# Editing a nanobody against a VRR-NUC domain

The target was a VRR-NUC domain-containing protein from Bacillota, and the binder was a 125-residue nanobody.

Target sequence: MLEREVEKYFKEQVENTSSYCLKFTSPGTRGVPDRIVVSDRGVFFVELKRPKGGRLSPWQRRWRKKFRDLGHEVIVIHDKEGVDDFVNCYLA

Starting nanobody: QVQLQESGGGTVQPGGSLKLSCSAAPERGVRIYSMGWFRQAPGQEREFVAGIRWVSRSTYYADSVKGRFTISRDNAMNAVYLQMNSVKAEDTAVYYCAAGTTLSLSSDSEEYDYWGQGTQVTVSS

This is the structural model for those sequences.
């Protein structure tokens, strides 16, 4: 399963809960989380990776640590099961 | 921040059993998404052993321990356990409890943000 397929599935499942799945970018800055999910249960930062061999890049690791040091978690999801778990346990 | 404390390590004979425990003490407002066990033998890289999703309790195991080890969690105690059965000499290592934000139970240690100090497991006759 390709990373793009995980991303498509993630967006579809999140939006089925009446939540917003928005692409997060910071021009000129590498490695910020891929997505912001805005829901009535909270705001979540999410990094999506491919199922096999998907690893956080050095820039993504650095930003994940920076977010964590300020009290914000970046959730990492590599597959359909992780997407389903996120939606069912944190958005439903 | 999440404080993790392992216990239950020790010496066990080949074929025997041992149960490791990890207590978790998250600071107020800090959520646990997943926990797992890693291990490191002398001269080796730290390797993934088992993981559990916190809310759903679904689990994932390294191939080397499937069928022999079981990870579980206790709702009341904020604790995660690793039941080690049919242990082998190659299971000798320092075992580390880890907590992170991966929901795919990744073997990538960089996806786990909080680590215990480790507990030694020695398999010897």
């Amino acid at each position: 399963m390709l990373e793009r397929e995980v991303e498509k599935y993630f967006k579809e499942q999140v939006e089925n809960t009446s939540s917003y799945c928005l692409k997060f970018t910071s021009p000129g800055t590498r490695g910020v989380p891929d997505r912001i999910v805005v829901s009535d249960r909270g705001v979540f930062f999410v990094e999506l990776k491919r199922p096999k061999g998907g690893r956080l890049s050095p820039w993504q690791r650095r930003w994940r640590k920076k977010f964590r040091d300020l009290g914000h978690e970046v959730i990492v999801i590599h597959d359909k099961e992780g997407v389903d778990d996120f939606v069912n346990c944190y958005l439903a | 921040q999440v404080q993790l404390q392992e216990s239950g390590g020790g010496t066990v004979q080949p074929g025997g059993s041992l149960k490791l425990s990890c207590s978790a003490a998250p600071e107020r407002g800090v959520r646990i998404y997943s926990m797992g066990w890693f291990r490191q033998a002398p001269g080796q890289e730290r390797e993934f052993v088992a993981g559990i999703r916190w809310v759903s309790r679904s689990t994932y195991y390294a191939d080397s321990v499937k069928g022999r080890f079981t990870i579980s969690r206790d709702n009341a105690m904020n604790a995660v356990y690793l039941q080690m059965n049919s242990v082998k000499a190659e299971d000798t290592a320092v075992y580390y409890c880890a907590a992170g934000t991966t929901l795919s139970l990744s073997s990538d240690s960089e996806e786990y943000d909080y680590w215990g100090q480790g507990t030694q497991v020695t398999v010897s006759s």

Residues are numbered sequentially along each chain, not by an antibody scheme. All structures and outcomes here came from computation, and none was measured.

The target's site centered on a strand, I75 to I77, beside a helical face carrying E81, D85, F86, C89 and Y90. Around these lay basic R55, R64 and R68, and loop residues E73, H78 and D79. The nanobody's CDR3 paired with the strand through backbone hydrogen bonds, CDR1 lay against target Y90, and CDR2 met the helix.

Each variant was made from, and compared with, the best design so far, called the reference.

## L103->F and E110->R

With CDR3 edits L103->F and E110->R, predicted affinity decreased sharply. L103 had nestled among target I75, I77, F86 and Y90, while E110 had lain against target R61. The variant had no reliable pose, so neither the added bulk nor the reversed charge could be singled out.

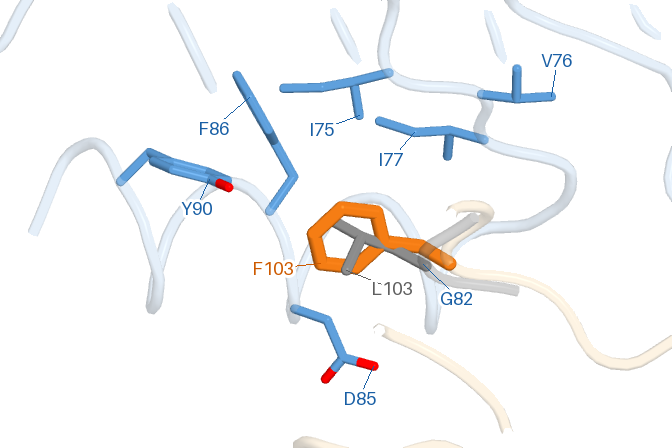
L103->F near target I75, I77, F86 and Y90, with the old side chain gray, the new one orange and target residues blue. The close-ups each come from a single predicted structure, whose polar contacts are dashed; the discussion ignores those that don't recur across predictions.

## Y33->D and S104->D

Combining Y33->D in CDR1 with S104->D in CDR3 ranked far lower. Y33 had rested on target E73, I75 and Y90, and S104 had hydrogen-bonded to target D79. No dependable pose emerged, but both aspartates may have been repelled by those acidic neighbors.

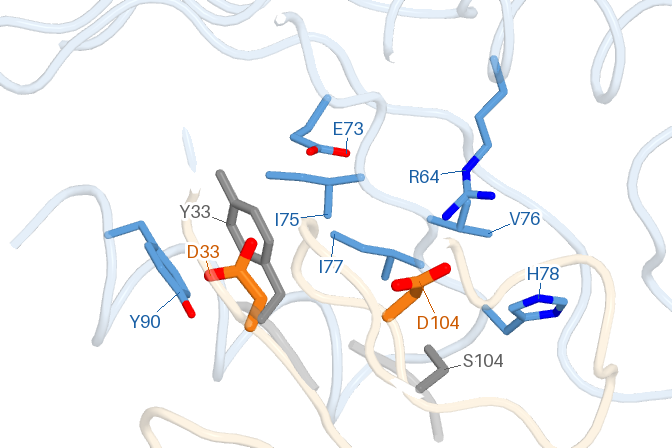
Y33->D and S104->D overlaid on the reference pose, near target E73, H78 and Y90.

## S104->T and E110->D

S104->T with E110->D also ranked far lower. Both were conservative edits: threonine kept the hydroxyl that had bonded to the target's H78–D79 loop, and aspartate kept the charge near target R61. With the pose uncertain, the contacts offered no explanation.

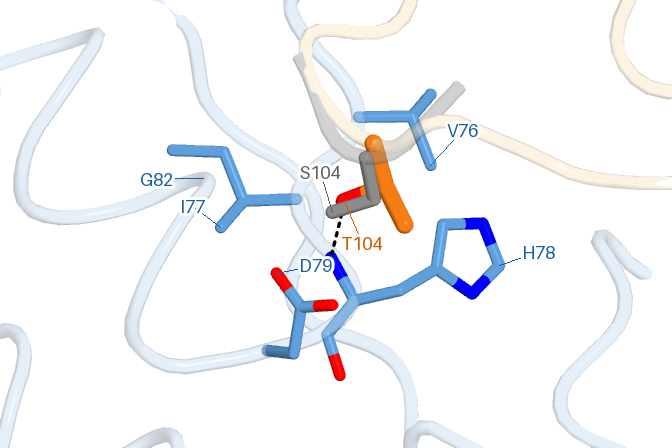
S104->T beside target I77, H78 and D79.

## D108->E and D113->Q

The CDR3 pair D108->E and D113->Q brought a large decrease in predicted affinity. D108 had formed a salt bridge with target R55, and D113 with target R64 and R68. Lengthening one acid and neutralizing the other may have disrupted these pairings, though no trustworthy pose was available to check.

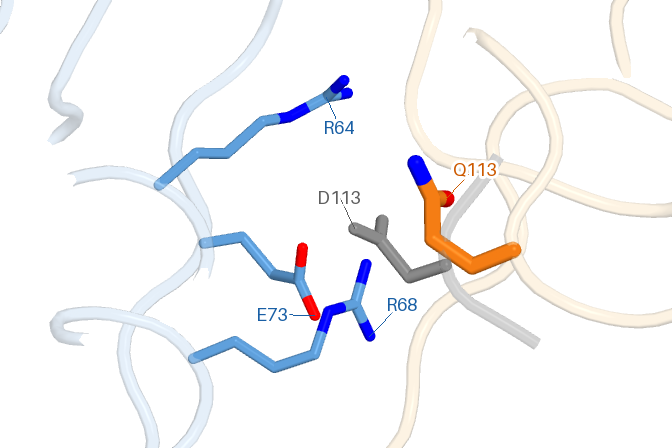
D113->Q with target R64, R68 and E73.

## L103->K and E111->R

Introducing L103->K and E111->R into CDR3 ranked far lower, with no convincing pose. Lysine brought charge to a position facing hydrophobic target I75, I77 and F86. Arginine replaced a glutamate that had hydrogen-bonded to target H78. Either edit could have been costly.

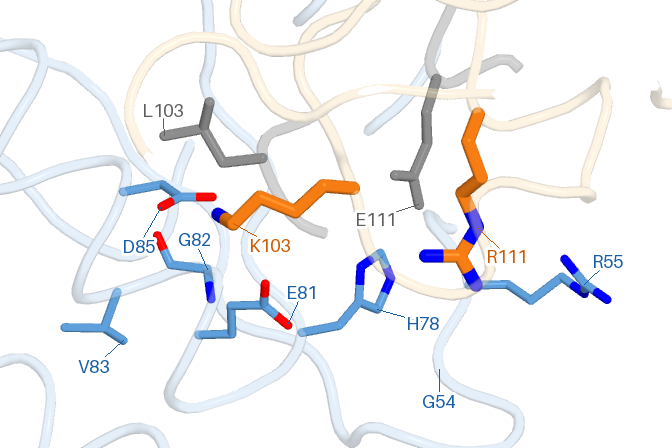
L103->K and E111->R with target R55, H78, E81 and D85.

## L103->F and S104->I

Predicted affinity increased with L103->F and S104->I, and this variant became the reference. F103 kept leucine's packing partners and its backbone pairing with target V76, while also reaching target G82 and D85. I104 traded serine's hydrogen bonds for packing against target I77 and H78.

The pose shifted, and binder R31 and Y33 gained hydrogen bonds to target Y90, with Y33 also bonding to target E73. Some CDR1 and CDR2 packing was lost. Fuller hydrophobic coverage plausibly helped, but F103 had fared badly alongside R110, so the credit belonged to the pair.

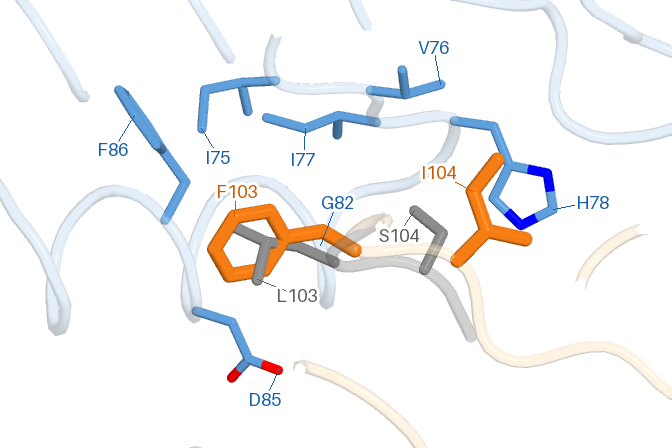
L103->F and S104->I among target I75, I77, H78, D85 and F86.

## R31->F and I104->T

The variant carrying R31->F in CDR1 and I104->T ranked far lower and could not be placed reliably. Phenylalanine could not supply arginine's side-chain hydrogen bond to target Y90, and threonine offered less nonpolar surface to target I77 and H78. Their separate effects remained unknown.

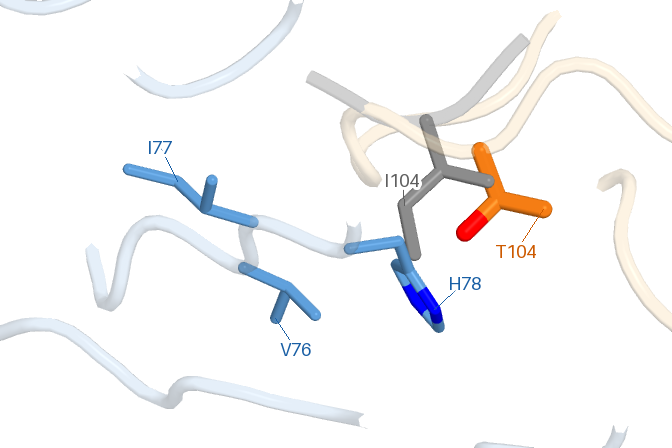
I104->T next to target V76, I77 and H78.

## E110->R

On its own, E110->R increased predicted affinity and was carried forward. In the shifted pose, E110 had formed a salt bridge with target R55. R110 instead lay against that arginine, like charge beside like, and binder D108 lost its own bridge to it. Arginines can stack through their flat guanidinium groups, but these contacts did not readily explain the gain.

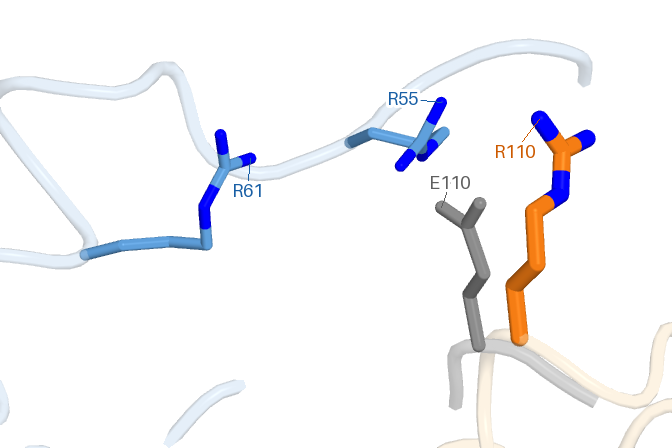
E110->R with target R55 and R61.

## R31->G and R53->V

Making R31->G together with R53->V in CDR2 decreased predicted affinity greatly. R31 had bonded to and rested on target Y90, while R53 had bridged to acidic target D79, E81 and D85. No credible pose remained, perhaps because neither small, uncharged replacement could take over those roles.

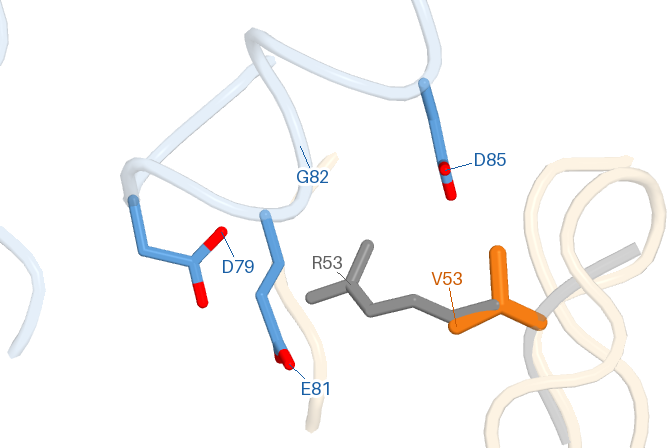
R53->V overlaid on the reference pose, near target D79, E81 and D85.

## T102->E and E111->S

The CDR3 edits T102->E and E111->S ranked higher, and both entered the reference. T102 had simply rested on target V76. E102 kept that contact and added a salt bridge to target R64 and a hydrogen bond to target H78. E111 had by then only grazed target R55, and S111 made no lasting contact.

Binder F103 gained backbone pairing with target H78, and D108 recovered its bridge to target R55. Meanwhile, binder R53 and S56 lost their bonds to target D85, and F103 left target Y90. The contacts pointed toward E102 as the source of the gain, though it was not isolated.

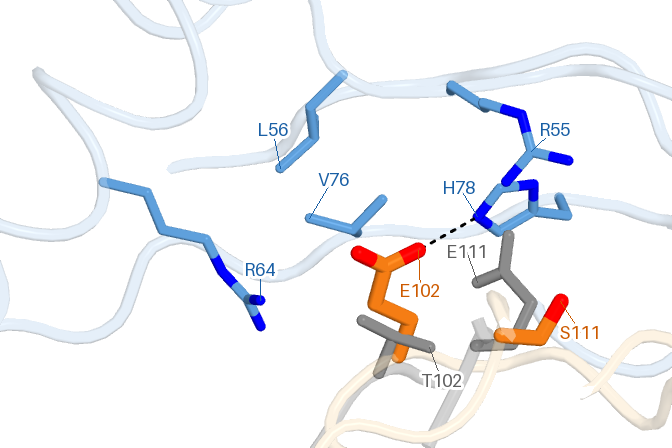
T102->E and E111->S with target R55, R64, V76 and H78.

## S58->R

S58->R in CDR2 ranked lower. Serine's hydrogen bond to target E81 became a salt bridge with added packing, but binder D108 lost its bridge to target R55. An attractive local pairing may thus have come at a cost elsewhere.

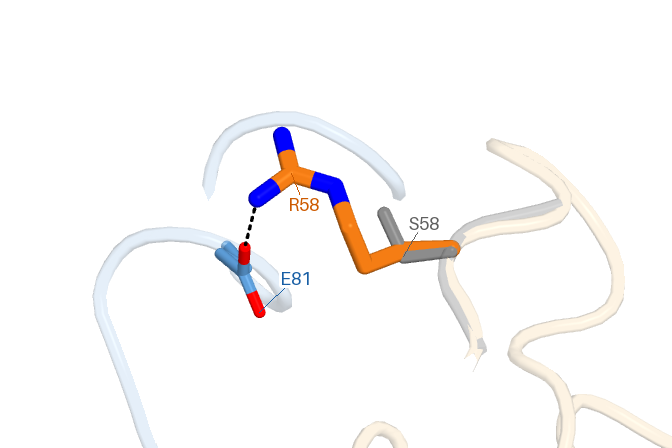
S58->R beside target E81.

## V55->S and R110->T

Predicted affinity decreased steeply when V55->S in CDR2 accompanied R110->T. Binder V55 had covered target D85 and C89, and R110 had lain along target R55. Both replacements offered less packing surface, a possible cause that the unresolved pose could not confirm.

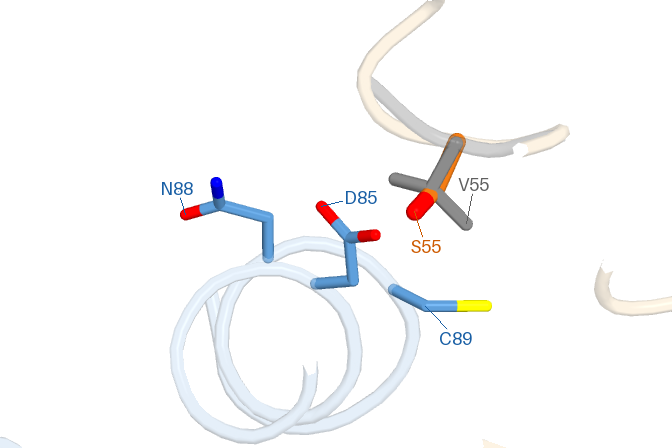
V55->S overlaid on the reference pose, near target D85, N88 and C89.

## Y33->P

The single edit Y33->P decreased predicted affinity. Tyrosine had both packed against and hydrogen-bonded to target E73 and Y90, whereas proline made no sustained contact. Binder R53 regained its bridge to target D85, which apparently did not make up for the missing ring and hydroxyl.

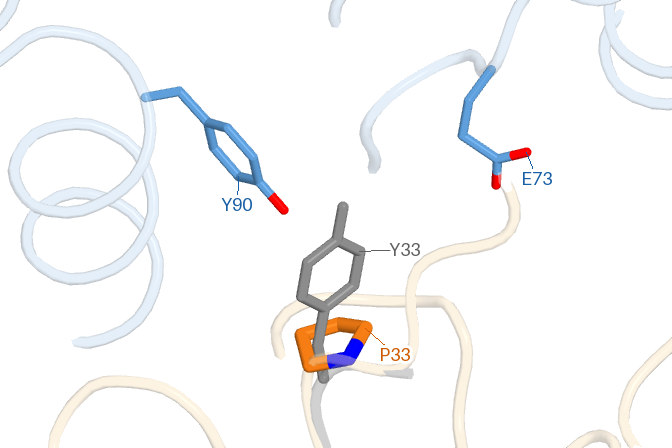
Y33->P with target E73 and Y90.

## G29->S and E102->F

Pairing G29->S in CDR1 with E102->F ranked far lower and left the pose in doubt. G29 had only brushed target R68, although replacing glycine can restrict a loop. Phenylalanine removed the carboxylate that had engaged target R64 and H78, perhaps the more direct loss.

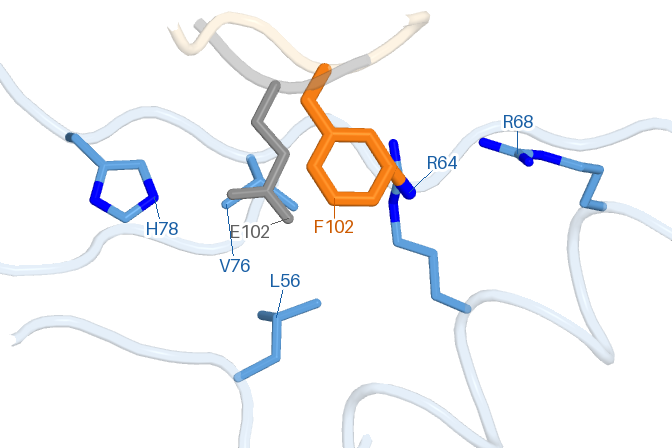
E102->F among target L56, R64, V76 and H78.

## V55->Y and I104->Y

V55->Y with I104->Y left predicted affinity essentially unchanged, so the reference stayed. Y55 touched target C89 but no longer D85. Y104 extended beyond target H78 to P51 and D79 and hydrogen-bonded to the backbone of target K52. Binder S56 and F103 regained contacts with target D85 and Y90, respectively, while D108 lost its salt bridge. Gains and losses may have canceled.

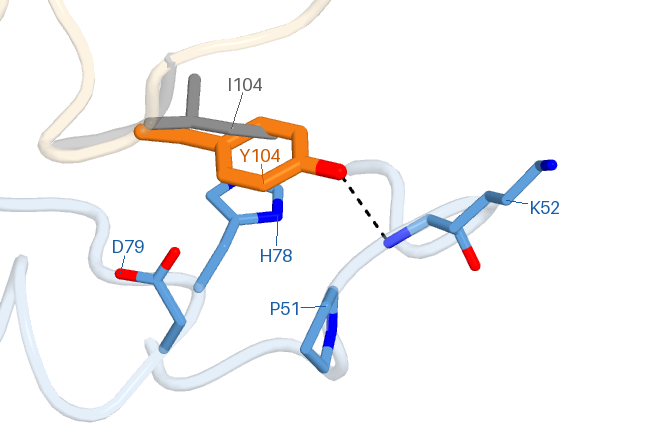
I104->Y with target P51, K52, H78 and D79.

## E102->D and R110->Q

A design with E102->D and R110->Q ranked far lower, without a dependable pose. Aspartate kept the charge but may have been too short to reach both target R64 and H78. Glutamine also changed the group lying against target R55, so length alone could not be blamed.

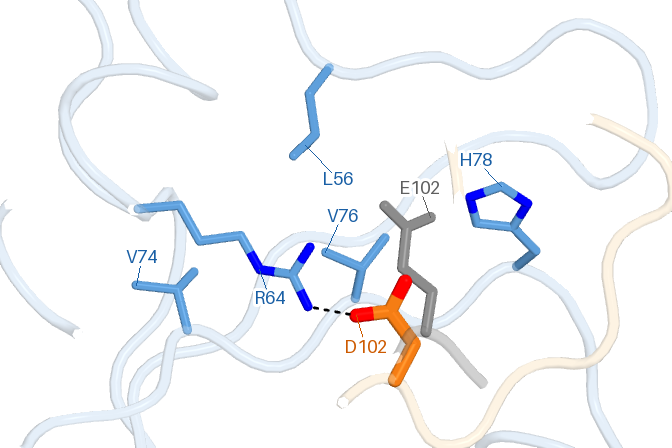
E102->D near target R64, V76 and H78.

## E102->R

E102->R alone caused a large decrease in predicted affinity. No reliable pose was found, but the edit replaced the acidic partner of target R64 with a long, positive side chain. Repulsion or crowding was a reasonable inference.

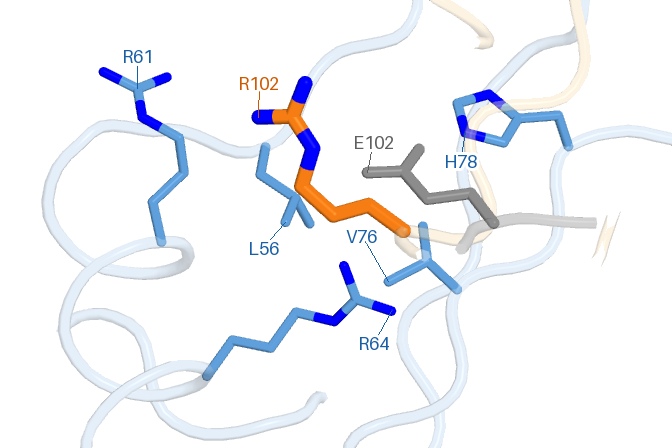
E102->R overlaid on the reference pose, near target R61, R64 and H78.

## R31->D

With R31->D, the design ranked lower. Aspartate still hydrogen-bonded to target Y90 but no longer packed against it. Binder Y33 also lost target E73, and binder V55 lost target C89. Arginine's long side chain may have helped seat this edge of the interface.

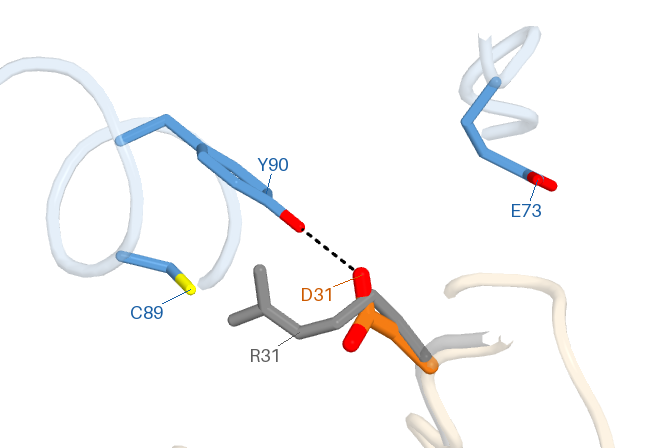
R31->D with target E73, C89 and Y90.

## R110->E

Reverting with R110->E ranked about the same, and the reference was kept. A salt bridge to target R55 replaced the arginine-on-arginine contact. The earlier advantage of R110 therefore seemed to depend on its surroundings, which now included binder E102 and S111.

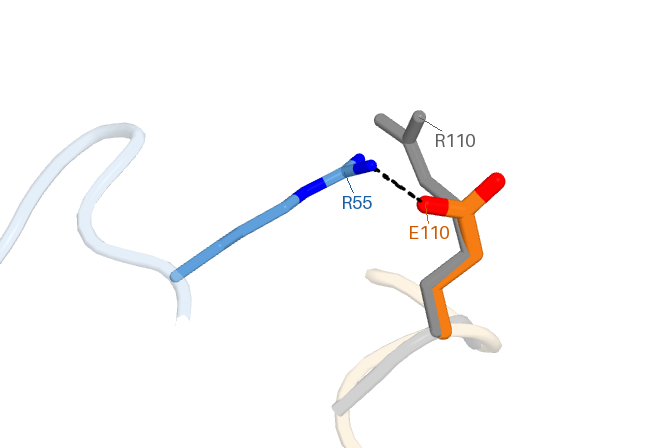
R110->E beside target R55.

## The best design

The best design carried T102->E, L103->F, S104->I, E110->R and E111->S, all in CDR3. It ranked far higher than the starting nanobody, and its interface was predicted with confidence.

Final nanobody: QVQLQESGGGTVQPGGSLKLSCSAAPERGVRIYSMGWFRQAPGQEREFVAGIRWVSRSTYYADSVKGRFTISRDNAMNAVYLQMNSVKAEDTAVYYCAAGTEFILSSDSRSYDYWGQGTQVTVSS

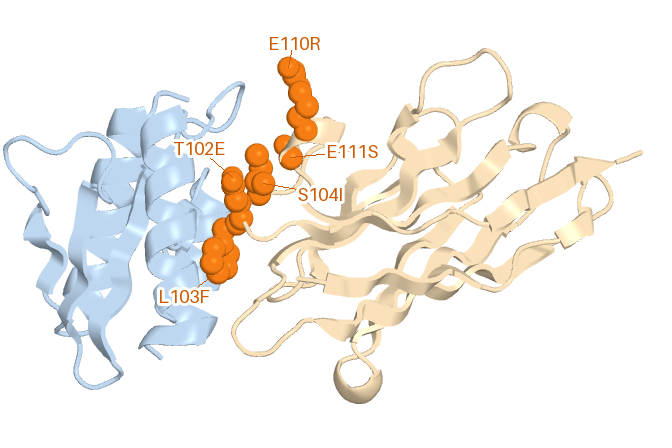
The final complex, with the target pale blue, the nanobody pale orange and side chains that differ from the start as orange spheres.

## What this target wants from a binder

The predictions favored a CDR3 paired with the target backbone at V76 and H78. Binder position 103 suited a large hydrophobic side chain, with phenylalanine covering target I75, I77 and F86. Position 102 suited glutamate, reaching target R64 and H78. At 104, isoleucine packed against target H78, and tyrosine was tolerated alongside Y55. Binder D108 paired with target R55, while position 110 ultimately accepted either arginine or glutamate.

Outside CDR3, the models favored binder R31 and Y33 against target Y90, with Y33 also engaging target E73. Binder R53, S56 and S58 supplied positive charge and hydroxyls around target E81, and V55 rested on the helix.

The clearest edits to avoid, each tested alone, were arginine at binder positions 102 or 58, proline at 33 and aspartate at 31. Paired edits also cast doubt on lysine at 103, threonine or aspartate at 104, and the removal of R53. An added salt bridge did not guarantee higher predicted affinity, so each edit was best judged across the whole interface.